# Tuning a nanobody against a bacterial nucleotidyltransferase domain

The target was a bacterial polymerase beta nucleotidyltransferase domain-containing protein, and the binder was a 126-residue nanobody. All structures and binding effects described here were predicted by computation rather than measured.

Target sequence: MKKHINPQEKIEQITTYLKQFHPQKIILFGSRAKGYATKHSDIDIAIDLPLDFRSQRKLKEEIEKLSGLLSVDILFMHEIDDRMQQQILKEGKILYEKE

Starting nanobody: QVQLVESGGGPVEAGGSLRLSCAASGRTLDDYTVAWFRQAPGKEREFLSVLIWSIDHTSIADSVKGRFTMSRDPAKITVYLQMNGLKPEDTAVYYCAAKNKFNPLLSESESAYADWGQGTQVTVSS

The predicted pose of the binder on its target:
């Protein structure tokens, strides 16, 4: 029986939940993708999934339930500027990509 | 955990339409992902579509995109599969299935689903 939450295990759980939406990509970015992560670091995920604002809010609520005590930030690729999109694609780690 | 009953199948001419229903009983679907699968004679069970009930979000397999749509009626605790432009190749037993929305298995995998309906036959004649 597990006694604490492993961030990598949580990232995998979140990725599997998000795959149900059939996104084009799921990308880990931020300090955990670049190797600067500390125990307090957020899990930063970008998702290539066009979703209306109400559905985005509900999805974020569901991720919060799944993540428990870990802080998870979800960005939708279509809502960020081109420069940030390119940075995430260049520096992020692809967790899932639709073929 | 949830009891599912499909209905609405039957014979239909090519080019026609059918709407399948999958009624849930025993509990609400707030914690569930619901999917449609089909199995044609001699074929493996094929994933068609999925709905995440709590968010009312659907995805449709590429093979039937543009012809099939999935929806729900929360008052009846029912999901639907609207099938248009039916072809003889769509002849199959159609199943609905439910899994916990946080289940770590892929929604396209039949093994992720613990609760299945009995199936409803769709037969498309030319």
């Amino acid at each position: 029986m597990k006694k604490h939450i492993n961030p990598q295990e949580k990232i995998e759980q979140i990725t599997t939940y998000l795959k149900q939406f059939h996104p084009q990509k799921i990308i880990l970015f931020g300090s955990r993708a670049k190797g600067y992560a500390t125990k307090h670091s957020d899990i930063d995920i970008a998702i290539d999934l066009p979703l209306d604002f109400r559905s985005q809010r509900k999805l974020k609520e569901e991720i919060e339930k799944l993540s428990g005590l870990l802080s998870v930030d979800i960005l939708f690729m279509h809502e960020i500027d081109d420069r940030m999109q390119q940075q995430i694609l260049k520096e992020g780690k692809i967790l899932y990509e639709k073929e | 955990q949830v009891q599912l009953v499909e209905s609405g199948g039957g014979p239909v001419e090519a080019g026609g339409s059918l709407r399948l229903s999958c009624a849930a009983s025993g509990r609400t679907l707030d914690d569930y992902t619901v999917a449609w699968f089909r199995q044609a004679p001699g074929k493996e069970r094929e994933f068609l579509s999925v709905l995440i009930w709590s968010i009312d979000h659907t995805s449709i397999a590429d093979s039937v995109k543009g012809r099939f749509t999935m929806s729900r009626d929360p008052a009846k605790i029912t999901v639907y599969l609207q099938m248009n432009g039916l072809k003889p190749e769509d002849t199959a037993v159609y199943y609905c299935a439910a899994k916990n929305k946080f289940n770590p298995l892929l929604s396209e995998s039949e093994s992720a689903y613990a609760d299945w309906g009995q199936g409803t036959q769709v037969t498309v004649s030319s």

Residues are numbered sequentially along each chain, not by an antibody scheme.

The starting design sat against two helical stretches of the target and a neighbouring loop. Binder T33 in CDR1, along with K99 and the K101 backbone in CDR3, hydrogen-bonded to target Q20. From CDR2, I52, I55 and H57 gathered around target F21, while CDR3's F102 lay against target Y17, E62, K65 and L66. Binder S59 and E108 hydrogen-bonded to target H22.

## K101N

Changing K101 to asparagine made predicted affinity much lower. The lysine had rested against target E62 and formed a salt bridge with it, which a short, neutral asparagine cannot do. The variant could not be placed reliably, so that explanation remained an inference.

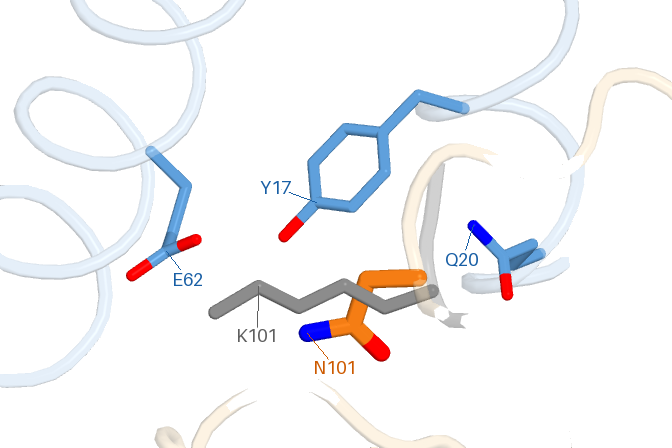
K101N beside target Y17, Q20 and E62, with the old side chain gray, the new one orange and target residues blue. In every panel, a dashed line is a polar contact in that particular model; the text goes by what most predictions agree on, which may be fewer bonds.

## V50L, I52T and F102W

The modelled interaction became far weaker with V50L, I52T and F102W, and no dependable pose emerged. Threonine may have offered target F21 less hydrophobic surface, or tryptophan may have been too large for the site by target Y17 and L66. Binder V50 had only grazed the target.

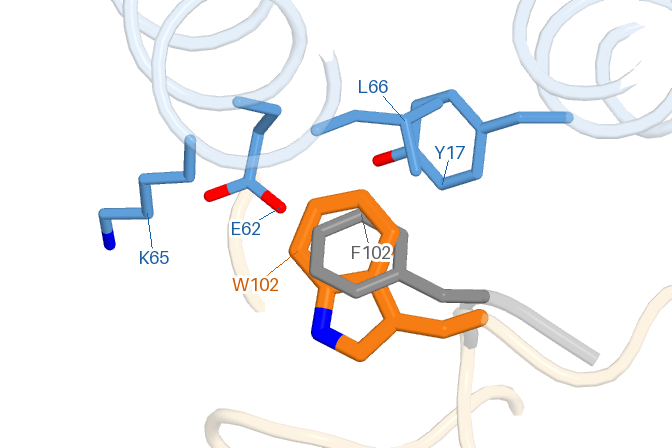
F102W among target Y17, E62, K65 and L66.

## I55F

With I55F in CDR2, predicted affinity was higher. Phenylalanine met the same target residues as isoleucine: F21, S55, K58, L59 and E62. Its larger ring probably filled this partly hydrophobic site better, outweighing a lost hydrogen bond between binder S54 and target E62. This variant became the parent, the design on which further changes were made.

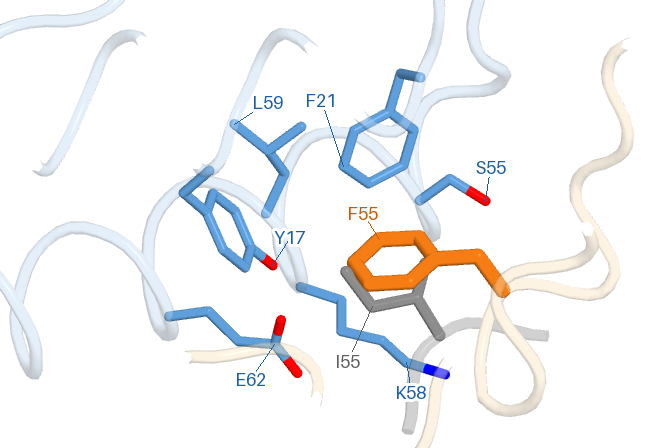
I55F surrounded by target Y17, F21, S55, K58, L59 and E62.

## F55K, F102I and L105W

Combining F55K, F102I and L105W left predicted affinity far lower than the parent's, with no trustworthy placement. Two well-packed aromatic rings disappeared together, and lysine would have brought a charge toward target F21 and L59. Binder L105 had merely brushed target T16, making it a less obvious suspect.

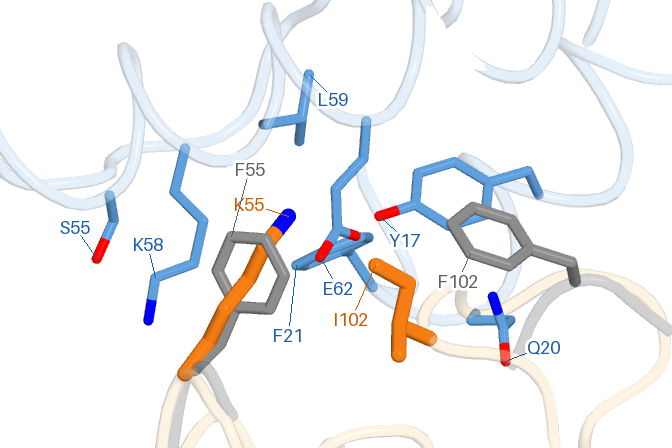
F55K and F102I laid onto the parent's pose, near target Y17, F21, L59 and E62.

## K99D, F102I and S107F

The CDR3 changes K99D, F102I and S107F made the modelled interaction much weaker. The pose was uncertain, but each change suggested a possible cost. Aspartate might not reach target Q20 as lysine had, isoleucine lacked the flat ring that met target Y17, and phenylalanine added bulk near target Q20 and H22.

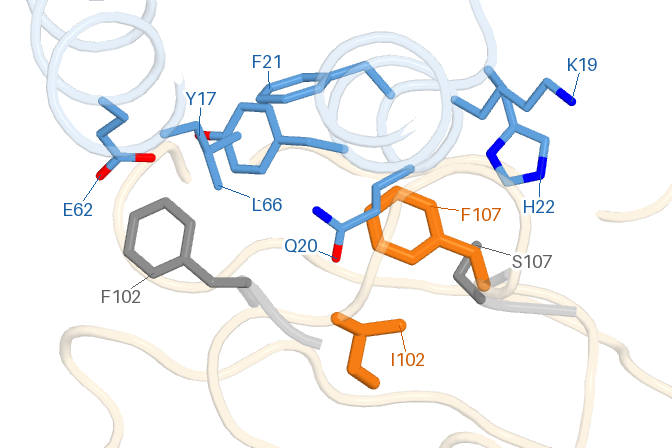
F102I and S107F overlaid on the parent's pose, with target Y17, Q20, H22 and L66.

## H57Y, P104D and L105Q

Predicted affinity fell sharply with H57Y, P104D and L105Q. Binder H57 had leaned on target F21 and hydrogen-bonded to its backbone, whereas P104 and L105 only skimmed target T16. Tyrosine may have disturbed the histidine's fit, although the variant gave no reliable structure to check.

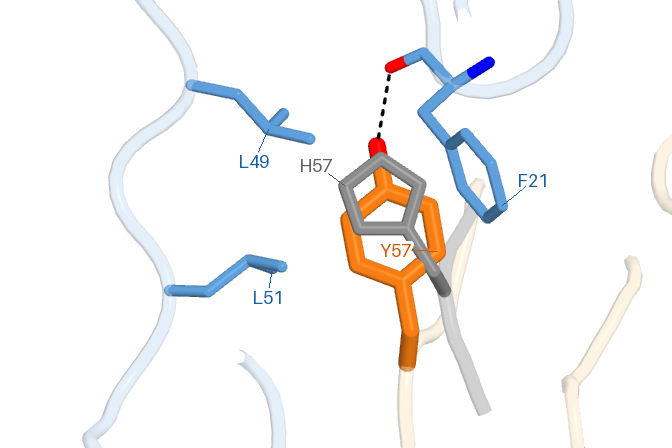
H57Y near target F21, L49 and L51.

## S54Y, F55Y and L106M

A far weaker modelled interaction followed S54Y, F55Y and L106M, and the binding position was unresolved. In the parent, the S54 backbone bonded to target K58, F55 nestled by target F21 and L59, and L106 rested on target K19. Adjacent tyrosines could have crowded CDR2 or buried a hydroxyl without a partner.

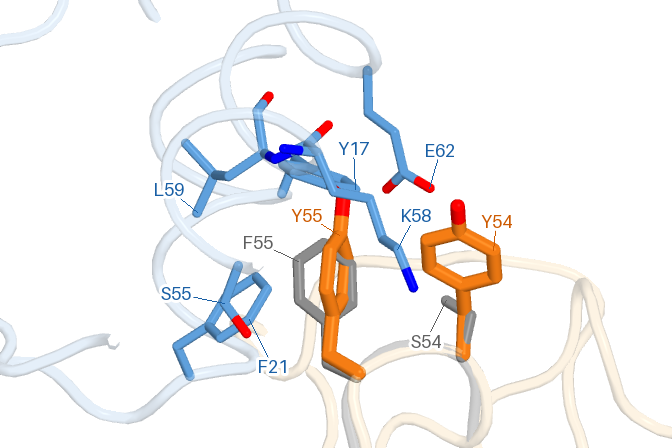
F55Y and S54Y placed on the parent's pose, beside target F21, K58, L59 and E62.

## S54R, N100H and S109D

Together, S54R, N100H and S109D made the modelled interaction stronger. Arginine kept the backbone hydrogen bond to target K58 and added a salt bridge to target E61, although both it and binder K101 now lay near the positive target K65. Binder F102 also regained contact with that lysine.

Positions 100 and 109 had no steady target contact before or after. The salt bridge was a plausible contributor, but it was not tested alone. All three changes were carried forward.

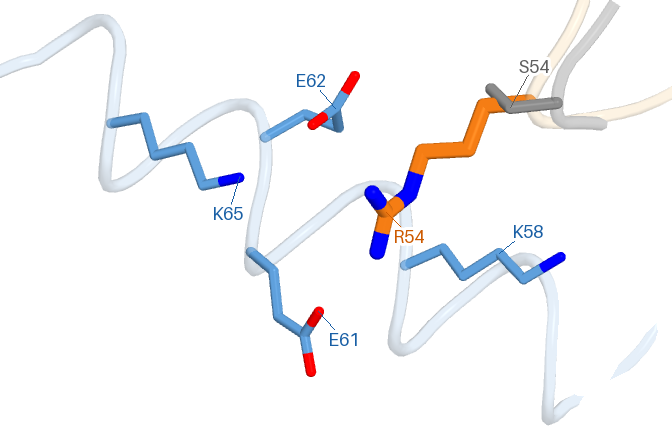
S54R with target K58, E61, E62 and K65.

## K101N on the updated parent

In this background, K101N again gave much lower predicted affinity. This time the contacts could be read: asparagine retained the backbone hydrogen bond to target Q20 but lost both the packing and the salt bridge with target E62. Those contacts apparently mattered more than relieving any repulsion from target K65.

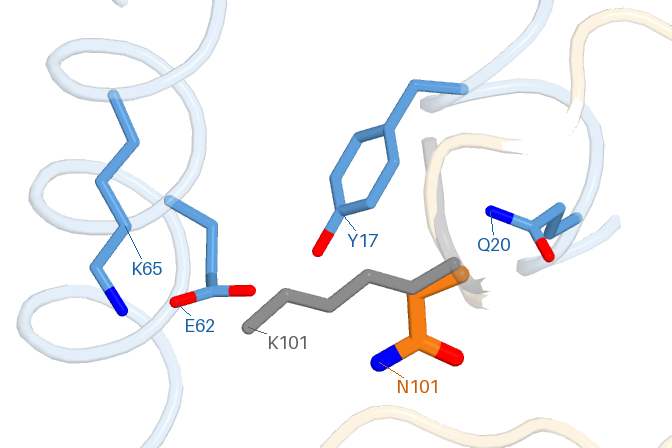
K101N alongside target Y17, Q20, E62 and K65.

## T33S, V50R and F55M

The variant carrying T33S, V50R and F55M had a far weaker modelled interaction and no convincing pose. Serine could in principle keep threonine's hydrogen bond to target Q20. However, arginine put a long, charged chain where valine had scarcely reached target Q20 and H22, and flexible methionine replaced the ring against target F21. Either could have been costly.

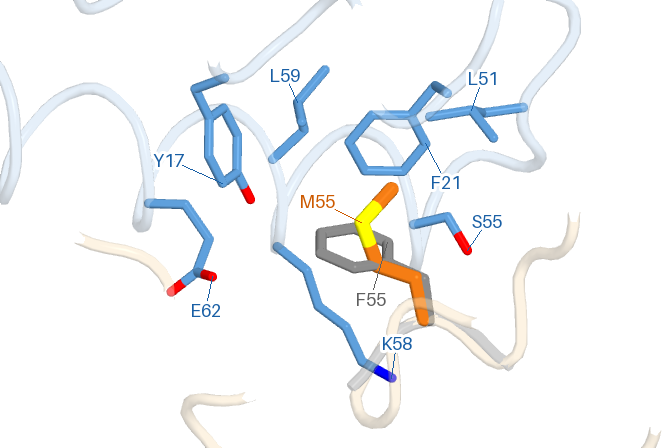
F55M superimposed on the parent's pose, among target F21, S55, K58, L59 and E62.

## V50T, L105I and S107P

Predicted affinity was essentially unchanged by V50T, L105I and S107P, so the parent stayed. Proline settled against target Q20, while positions 50 and 105 lost their faint contacts. Elsewhere, binder H57 gained a hydrogen bond to the target F21 backbone and binder E108 lost its bond to target H22. Gains and losses may have cancelled.

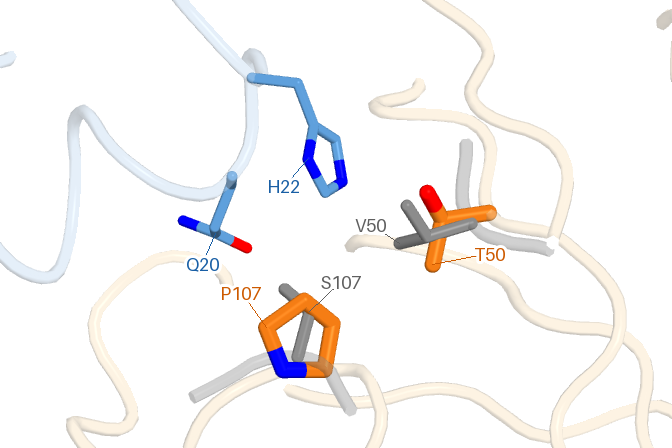
S107P and V50T next to target Q20 and H22.

## T33S, R54E and L105F

With T33S, R54E and L105F, the modelled interaction got much weaker. Serine preserved the hydrogen bond to target Q20, and position 105 still only grazed target T16. Glutamate gave up the salt bridge to target E61 but packed against target K58 and formed one there. These reasonable-looking contacts did not explain the large drop.

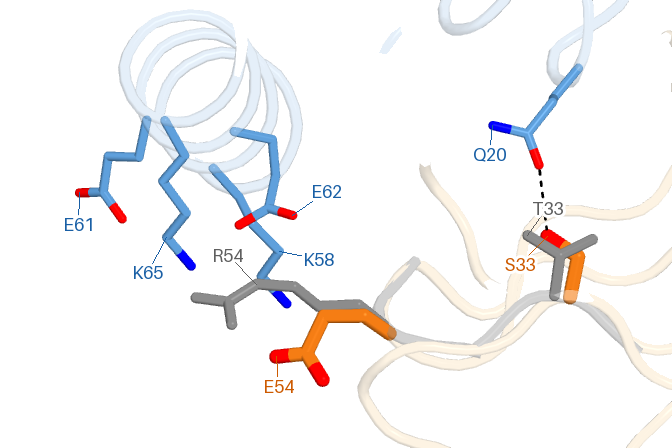
R54E and T33S with target Q20, K58, E61, E62 and K65.

## R54G, S59N and K101R

Introducing R54G, S59N and K101R lowered predicted affinity greatly. Asparagine maintained the contacts with target H22, and arginine those with target Q20 and E62. Glycine lost both the salt bridge to target E61 and the backbone bond to target K58. A floppier CDR2 was one possible cause, though the other changes could not be ruled out.

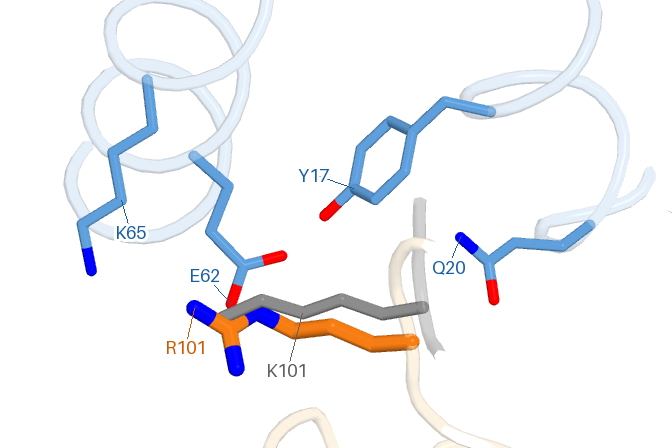
K101R near target Y17, Q20, E62 and K65.

## H57Y

On its own, H57Y made the modelled interaction far weaker and left the nanobody without a reliable placement. Histidine had sat against target F21, and the longer tyrosine presumably did not fit there. This suggested that H57Y could also have accounted for the drop when it accompanied P104D and L105Q.

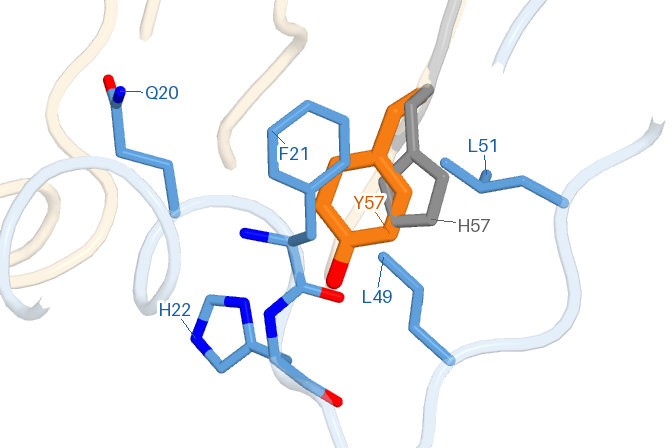
H57Y laid onto the parent's pose, with target Q20, F21, H22, L49 and L51.

## I52V, R54S and L105K

Predicted affinity rose with I52V, R54S and L105K, and this variant became the parent. The smaller valine still packed against target Q20 and F21, while lysine, like leucine before it, hardly reached target T16. Restoring serine kept the backbone bond to target K58 and removed both the salt bridge to target E61 and the like charge near target K65.

The bridge was therefore dispensable in this combination, but the contacts did not reveal which change supplied the gain.

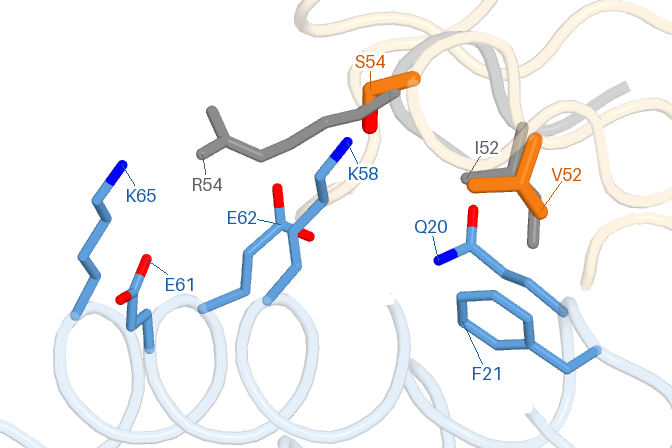
R54S and I52V beside target Q20, F21, K58, E61 and K65.

## V52F, N103S and S107D

The modelled interaction weakened sharply under V52F, N103S and S107D, with no clear pose. Phenylalanine may have overfilled valine's place against target Q20 and F21. Binder N103 and S107 had made only glancing contacts, although a new charge at 107 could also have interfered.

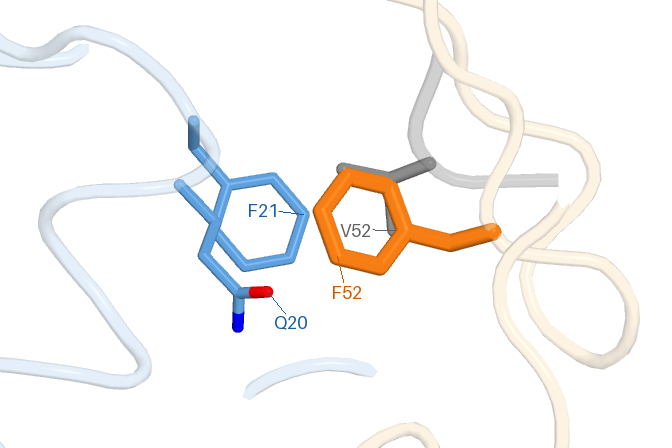
V52F next to target Q20 and F21.

## V52A, S54P and S107V

Much lower predicted affinity came with V52A, S54P and S107V, and the placement was again uncertain. Alanine offered less surface to target Q20 and F21, while proline may have distorted the backbone that bonded to target K58. Neither effect could be separated from that of valine at 107.

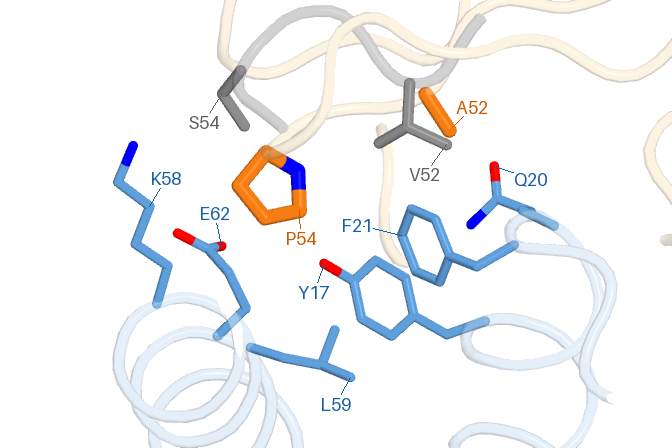
S54P and V52A near target Q20, F21, K58 and E62.

## L106V

After L106V, the modelled interaction was about as strong as before, and the parent was retained. Leucine had rested on target K19, whereas valine only brushed target T16 and K19, suggesting that this packing contributed little.

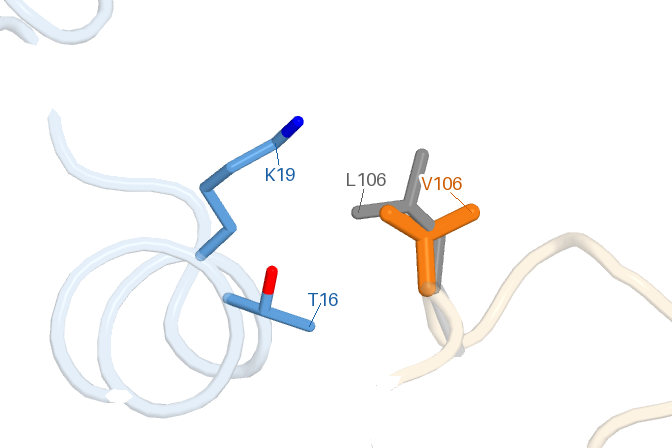
L106V with target T16 and K19.

## The resulting design

The best design carried I52V, I55F, N100H, L105K and S109D, with position 54 back at its original serine. Its predicted affinity was far higher than the starting design's, and its interface was modelled with confidence.

Final nanobody: QVQLVESGGGPVEAGGSLRLSCAASGRTLDDYTVAWFRQAPGKEREFLSVLVWSFDHTSIADSVKGRFTMSRDPAKITVYLQMNGLKPEDTAVYYCAAKHKFNPKLSEDESAYADWGQGTQVTVSS

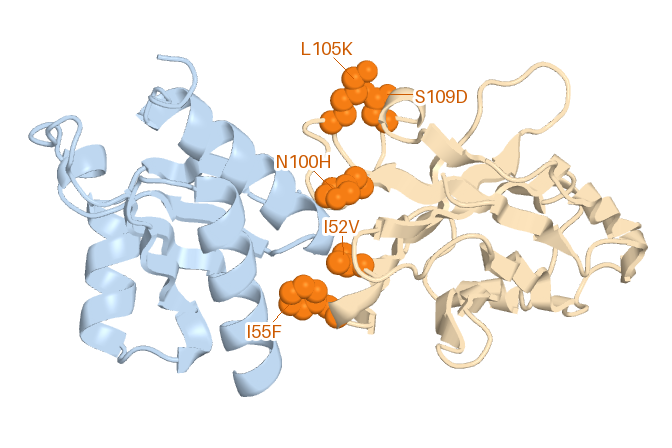
The whole final complex, with the target pale blue, the binder pale orange and side chains that differ from the start as orange spheres.

## What this target wants from a binder

The predictions favored a close CDR2 fit around target F21: phenylalanine at binder position 55, a compact branched side chain such as valine at 52, and histidine at 57. I55F was the only gain traced to a single change. In CDR3 they favored lysine at 101, paired with target E62. Binder F102 against target Y17 and L66 also looked worth keeping, although it was only replaced alongside other changes.

The favored design kept hydrogen bonds from binder T33, K99 and the K101 backbone to target Q20, from binder S59 and E108 to target H22, and from the binder's backbone at 54 to target K58. Serine and arginine both served at 54, and the peripheral positions 105 and 106 allowed some variation.

The clearest things to avoid, by these predictions, were asparagine at 101 and tyrosine at 57. More tentatively, the combined changes argued against bulky, tiny or polar residues at 52, glycine, proline or glutamate at 54, and replacing the phenylalanines at 55 and 102.